The target is the type IV secretion system putative lipoprotein virB7 from Cytophagales.

Target sequence: MKRILYILFFAAILSSCSKPEDAATIQNLNKEFISAWNNNDPDKVISYLAEDVQFLQGETHFSGKAEVADKWVKDTYTTIGDLKTNVVSTGADNAIAYEAGTFSVDVLPSGPDQLRGMGEGNFILLWKKSDNGEWKLSYAQLEGLPVQVKN

Starting binder: GPEDFDGLDDLPPEEYDLLARAFRFFFPALYARVRAELPDGSPEEIVRRMAAESSRVRRFLRRLR

The predicted pose of the binder on its target:
Amino acid sequence: MKRILYILFFAAILSSCSKPEDAATIQNLNKEFISAWNNNDPDKVISYLAEDVQFLQGETHFSGKAEVADKWVKDTYTTIGDLKTNVVSTGADNAIAYEAGTFSVDVLPSGPDQLRGMGEGNFILLWKKSDNGEWKLSYAQLEGLPVQVKN
Amino acid sequence: GPEDFDGLDDLPPEEYDLLARAFRFFFPALYARVRAELPDGSPEEIVRRMAAESSRVRRFLRRLR
Repeated sequence: MKRILYILFFAAILSSCSKPEDAATIQNLNKEFISAWNNNDPDKVISYLAEDVQFLQGETHFSGKAEVADKWVKDTYTTIGDLKTNVVSTGADNAIAYEAGTFSVDVLPSGPDQLRGMGEGNFILLWKKSDNGEWKLSYAQLEGLPVQVKN
Repeated sequence: GPEDFDGLDDLPPEEYDLLARAFRFFFPALYARVRAELPDGSPEEIVRRMAAESSRVRRFLRRLR
């Protein structure tokens, strides 16, 4: 009776603060976030944004879900496609997680006979677990490199 | 100064169109402000205004050349 209780107590302690499930969840969320951009689905992209999300890109700073949704997502989602990432750093715990690395995009033609380009840059996507336990994008930073004409 | 920037002088119209779309993604706040100030602006007019107003845009353009 008492020895069985100690075994159950140790099992409960060892199962606290799991990181691997949160890291796998964030990998999947980042893949789905990227896929939403590539599927031209701005409503899906916006659904991932925290109410207090912050976006930085050079001198650009958008603050809060409404501004980030309008001025980043809705205003720009038709300009890029084939978004690819190469993750060079990642970390997670039960409250905060991130992926950071390099990205590439096609800059889409505005119509027939218009040029297609390619852009590259660096990114970080930082997620926080909201009060209801859902992971939301809390911070995004992009730093772009020069665009090239894609042949 | 910014008026002396010549990195754009010989570009065909389709390259200005590409730059404007790229700048919409890479400089979205500046693009939005310039677009509001030039609602009928051509891609060239938008790109030139952005280059005139931002040293980051000018540095970005010099790295292309």

Every structure and every effect on binding described here is a computer prediction, not a measurement.

## Design 1

E15->I in the binder's first helix improves predicted binding. The glutamate only grazes target L115, while isoleucine lightly touches both L115 and V149. A nonpolar side chain probably suits these greasy neighbors better, though the contact is faint and binder R21 also shifts toward target T78 and T79. This design becomes the incumbent.

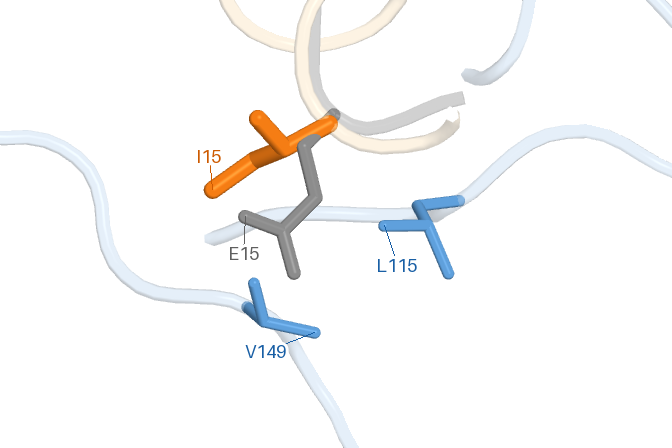
E15->I beside target L115 and V149, with the old side chain gray, the new one orange and target residues blue. These views use one predicted model apiece and draw its polar contacts as dashes; the description keeps to bonds found in a majority of the models.

## Design 2

With S54->P/L64->A, computed binding goes down. Binder position 54, in a loop, loses its light touch on target E59. Near the binder's C-terminus, A64 trades leucine's brush with target P146 and V147 for a backbone hydrogen bond to V149 and packing against K150. The pair alone cannot show which change costs, and neither is kept.

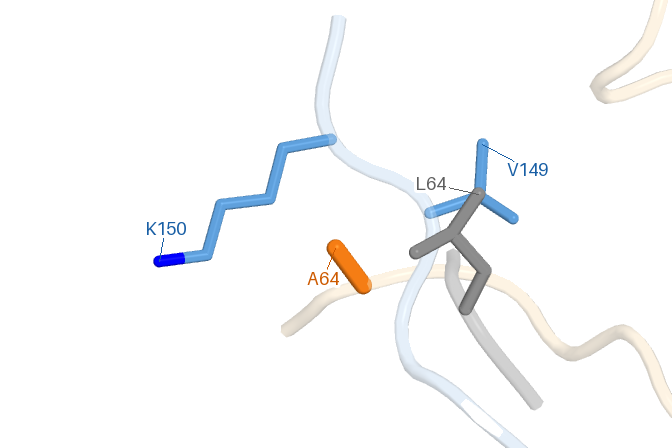
L64->A with target V149 and K150, the old binder overlaid on the new pose.

## Design 3

The calculation disfavors S54->H/F60->V. H54 gains a hydrogen bond to target E59, but in the binder's fourth helix, V60 reaches only P146 where phenylalanine covered target L145, P146 and V147. Lost nonpolar coverage may outweigh the new bond. The incumbent stays.

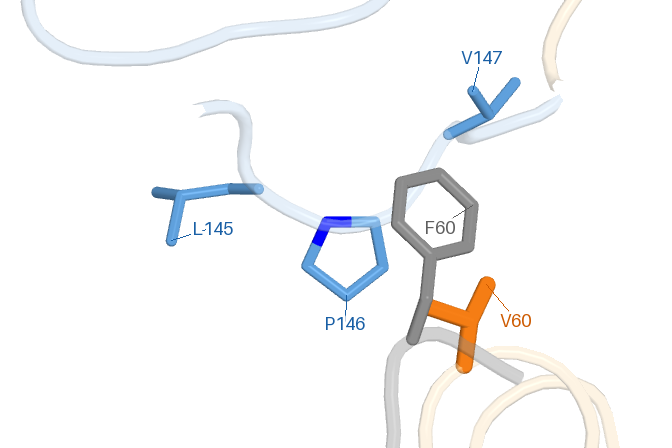
F60->V with target L145, P146 and V147.

## Design 4

F26->K/A29->M is predicted to be very harmful, leaving no reliable model of the complex. In the incumbent, F26 ends the first helix against target F103, G119, G144 and V147, and A29 sits against T60 and F62. Lysine would put a charge on a largely nonpolar surface, and methionine might crowd alanine's spot. Both are dropped.

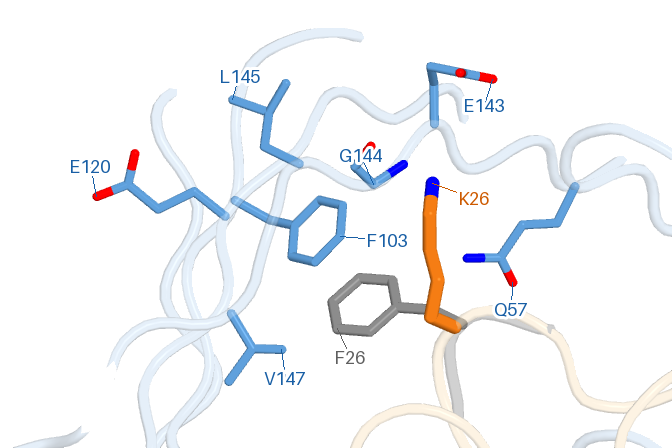
F26->K overlaid on the earlier pose, near target Q57, F103, G144 and V147.

## Design 5

L64->A on its own is predicted to be helpful. A64 again forms the backbone hydrogen bond to target V149 and rests against K150. Removing a barely used leucine may let the binder's tail lie closer along this loop. The result also points to S54->P as the liability in design 2. A64 joins I15 in the incumbent.

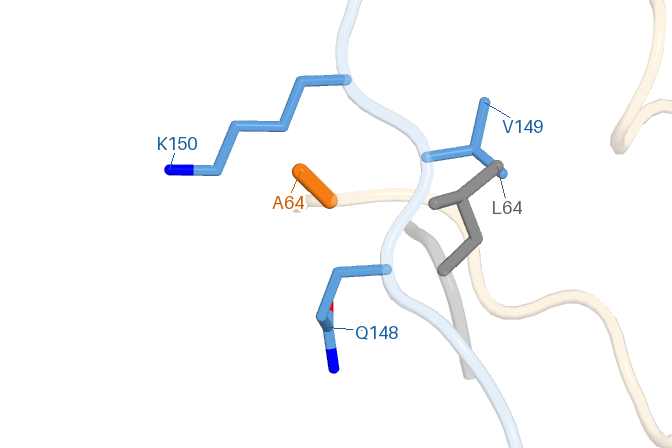
L64->A with target Q148, V149 and K150, the old binder overlaid on the new pose.

## Design 6

Predicted binding is reduced by F23->L. Neither residue at this first-helix position keeps contact with the target, so there is no direct explanation. Elsewhere, binder D17 loses its hydrogen bond to the backbone of target S110, which may reflect a shift of the helix. F23 is retained.

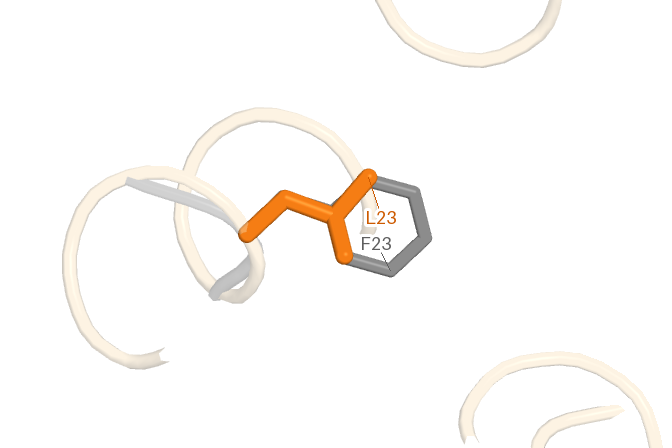
F23->L, with no target residue close enough to be drawn.

## Design 7

F25->L sends computed binding sharply down, and the binder can no longer be placed with confidence. F25, on the first helix, nestles against target I80, F103 and L142. Leucine is also hydrophobic, so the pocket seems to need the size or flat shape of the ring. The incumbent stands.

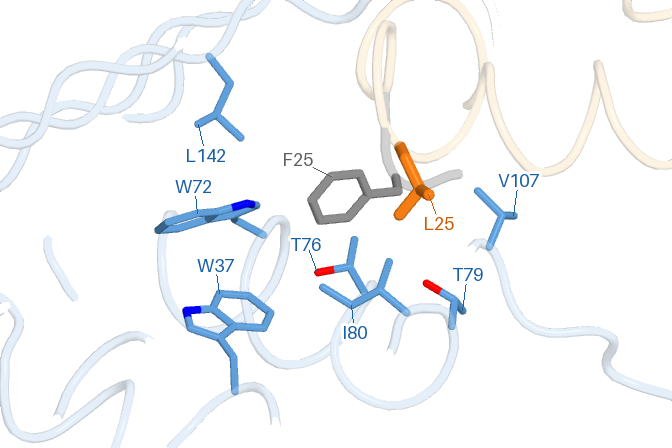
F25->L among target W37, W72, I80 and L142.

## Design 8

Y16->F/R24->Q, both in the first helix, is favored by the calculation. Position 16 has no lasting target contact before or after. Q24 does what arginine did, hydrogen bonding to the backbone of target D75 and leaning on T79. The contacts do not explain the gain, and both changes carry forward.

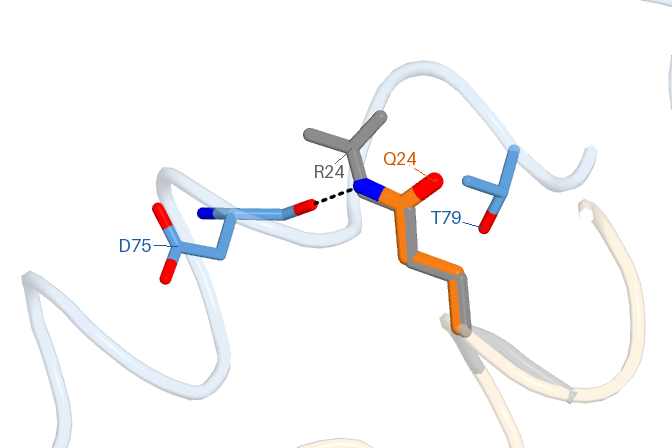
R24->Q with target D75 and T79.

## Design 9

F60->L is predicted to be harmful. Binder F60 lies against target G144, L145 and V147, with a backbone hydrogen bond to V147. Leucine loses these and meets only P146, as valine did in design 3. The ring probably holds this part of the binder against the target loop, and it stays.

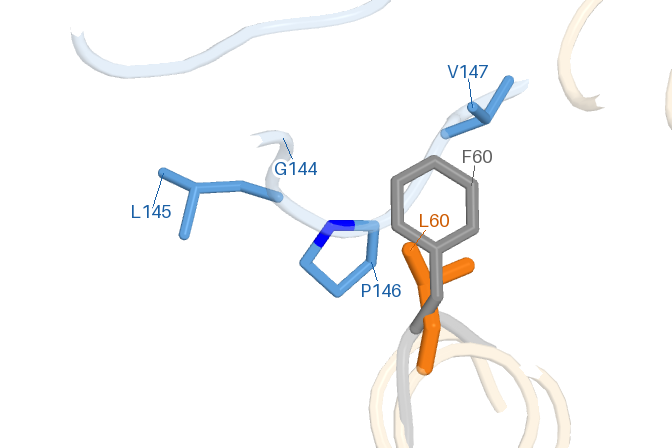
F60->L with target G144, L145, P146 and V147.

## Design 10

Computed binding goes up with L18->Y/R63->Q. On the first helix, Y18 keeps leucine's contacts with target V107 and G117, leaves P109 and R116, and adds V149 and a hydrogen bond to the M118 backbone. Tyrosine plausibly suits a nonpolar patch edged by exposed backbone.

In the tail, Q63 settles against target Q148, giving up arginine's contacts with V149 and N151. Binder R62 and A64 lose their backbone bonds to V149, while D6 and L11 engage target K150. Credit cannot be divided, and both changes enter the incumbent.

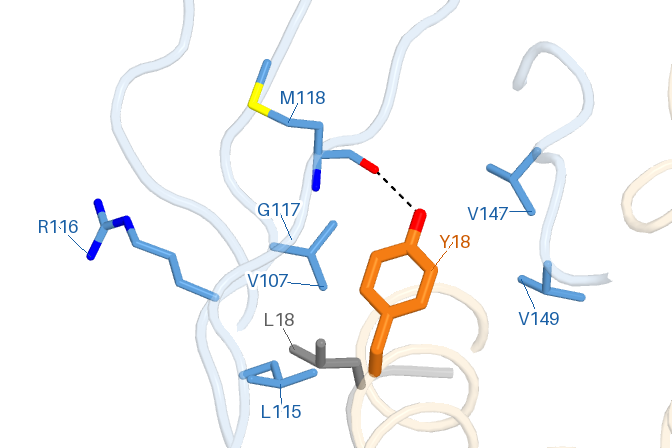
L18->Y with target V107, G117, M118 and V149.

## Design 11

Y18->L/Q63->H reduces predicted binding. L18 still meets target V107 and G117 but loses V149 and the M118 hydrogen bond, and H63 makes no steady contact in place of Q148. Either loss could matter, so the incumbent keeps Y18 and Q63.

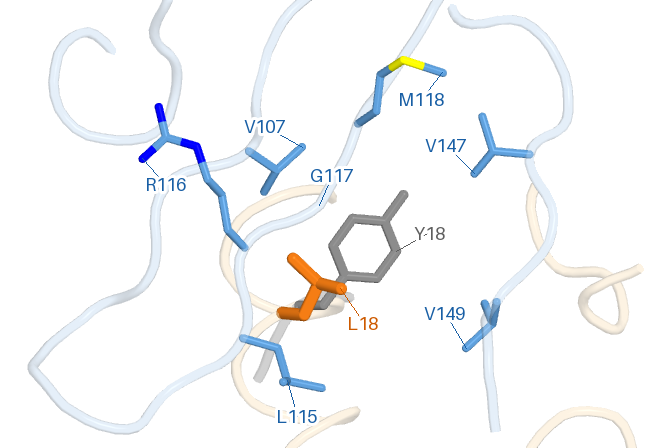
Y18->L with target V107, G117, M118 and V149.

## Design 12

The calculation strongly disfavors F25->A, which yields no dependable binding pose. A methyl group would leave the pocket formed by target I80, F103 and L142 mostly empty. Together with design 7, this marks binder F25 as a likely anchor, and it remains.

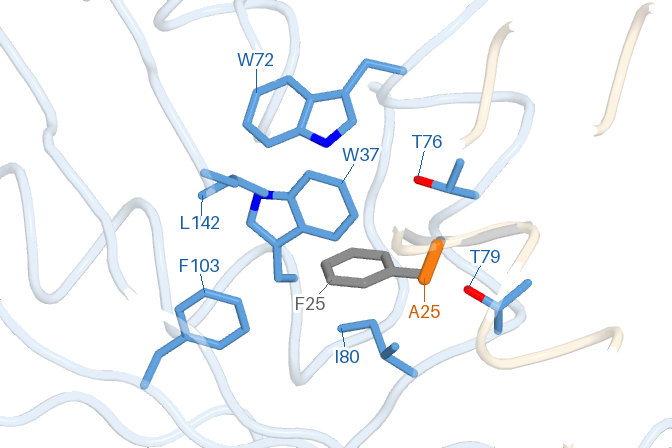
F25->A overlaid on the earlier pose, near target I80, F103 and L142.

## Design 13

For L11->W/P28->M, predicted binding is greatly reduced, with no trustworthy pose to inspect. In the incumbent, L11 lies in a loop against target V149 and K150, and P28 rests on target F62 from the second helix. The larger side chains may not fit, or losing proline may alter the turn between helices. Neither is adopted.

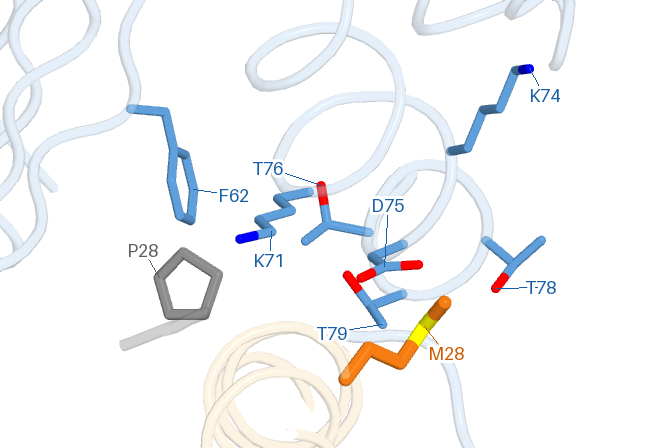
P28->M overlaid on the earlier pose, near target F62, K71 and D75.

## Design 14

Computed binding goes far down with Y18->L/Q24->R. L18 again loses target V149 and the M118 hydrogen bond, and binder D6 and L11 let go of target K150. R24 matches glutamine's contacts with target D75 and T79. The drop exceeds that of design 11, hinting that glutamine matters at position 24 for reasons the contacts do not show. The incumbent holds.

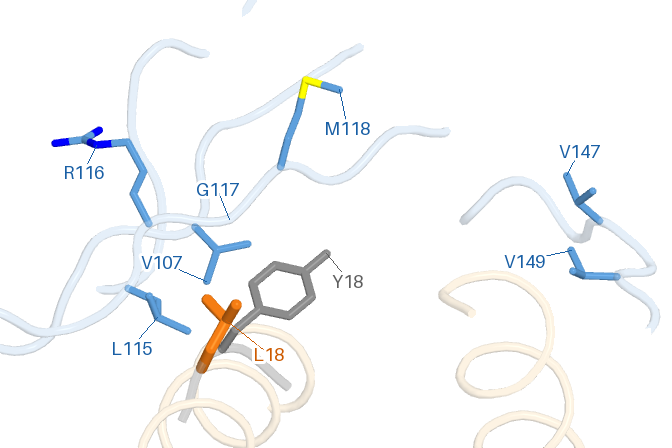
Y18->L with target V107, G117, M118 and V149.

## Design 15

R56->E in the fourth helix leaves predicted binding essentially unchanged. Both side chains lie against target G58 and E59. Glutamate adds a hydrogen bond to the E59 backbone but brings like charges together, and the effects may cancel. R56 is kept.

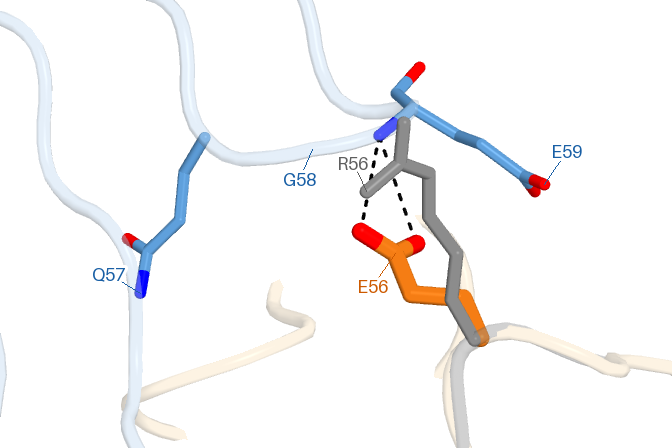
R56->E with target Q57, G58 and E59.

## Design 16

D17->S/Y18->T is predicted to be highly harmful. S17 still hydrogen bonds to target S110 and adds a bond to Q114, but loses aspartate's bond to the S110 backbone. T18 retains V107 and bonds to the L115 backbone, while giving up G117, M118 and V149. Threonine is probably too short to span the patch, though the serine may contribute. Both are discarded.

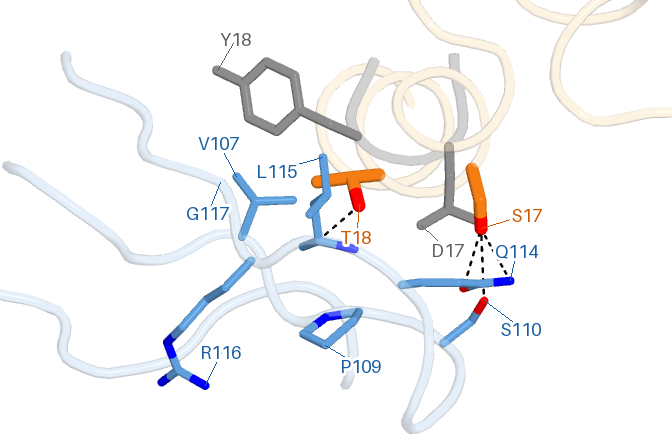
D17->S/Y18->T with target V107, S110, Q114, L115 and G117.

## What the target wants

The best binder overall is design 10, which carries E15->I/Y16->F/L18->Y/R24->Q/R63->Q/L64->A. Its predicted binding is greatly improved over the start, with a confidently modelled interface.

Final binder: GPEDFDGLDDLPPEIFDYLARAFQFFFPALYARVRAELPDGSPEEIVRRMAAESSRVRRFLRQAR

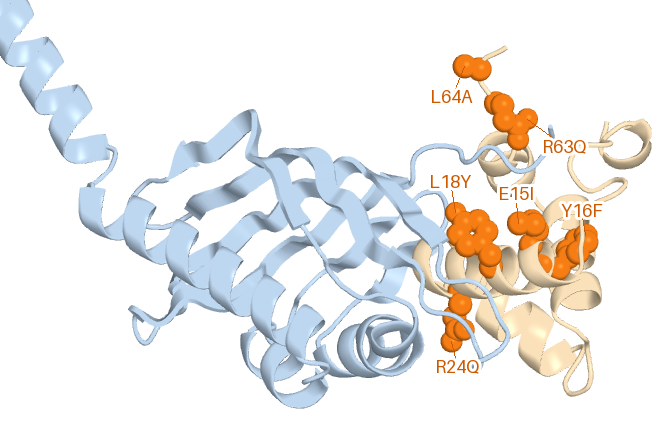
The final complex, with the target pale blue, the binder pale orange and side chains that differ from the start as orange spheres.

The predictions favor aromatic side chains at the main contacts. Single changes support binder F25, against target I80, F103 and L142, and binder F60, against target G144, L145 and V147. Paired changes suggest the same for binder F26, on target F103, G119 and G144, and for binder Y18, which spans target V107 and V149 and bonds to the M118 backbone.

Around that core, the calculation prefers nonpolar I15 near target V149 and a small A64. It also favors F16, Q24 and Q63, though none was tested alone. Binder D17 and R21 supply hydrogen bonds along the target's L108 to S110 loop, and position 56 accepts either charge tried.

The predictions argue against shrinking binder F25 or F60, replacing F23 with leucine despite its lack of contact, and probably proline at 54. Lysine at 26, leucine or threonine at 18, and bulkier residues at 11, 28 or 29 also look best avoided, though that evidence comes only from paired changes.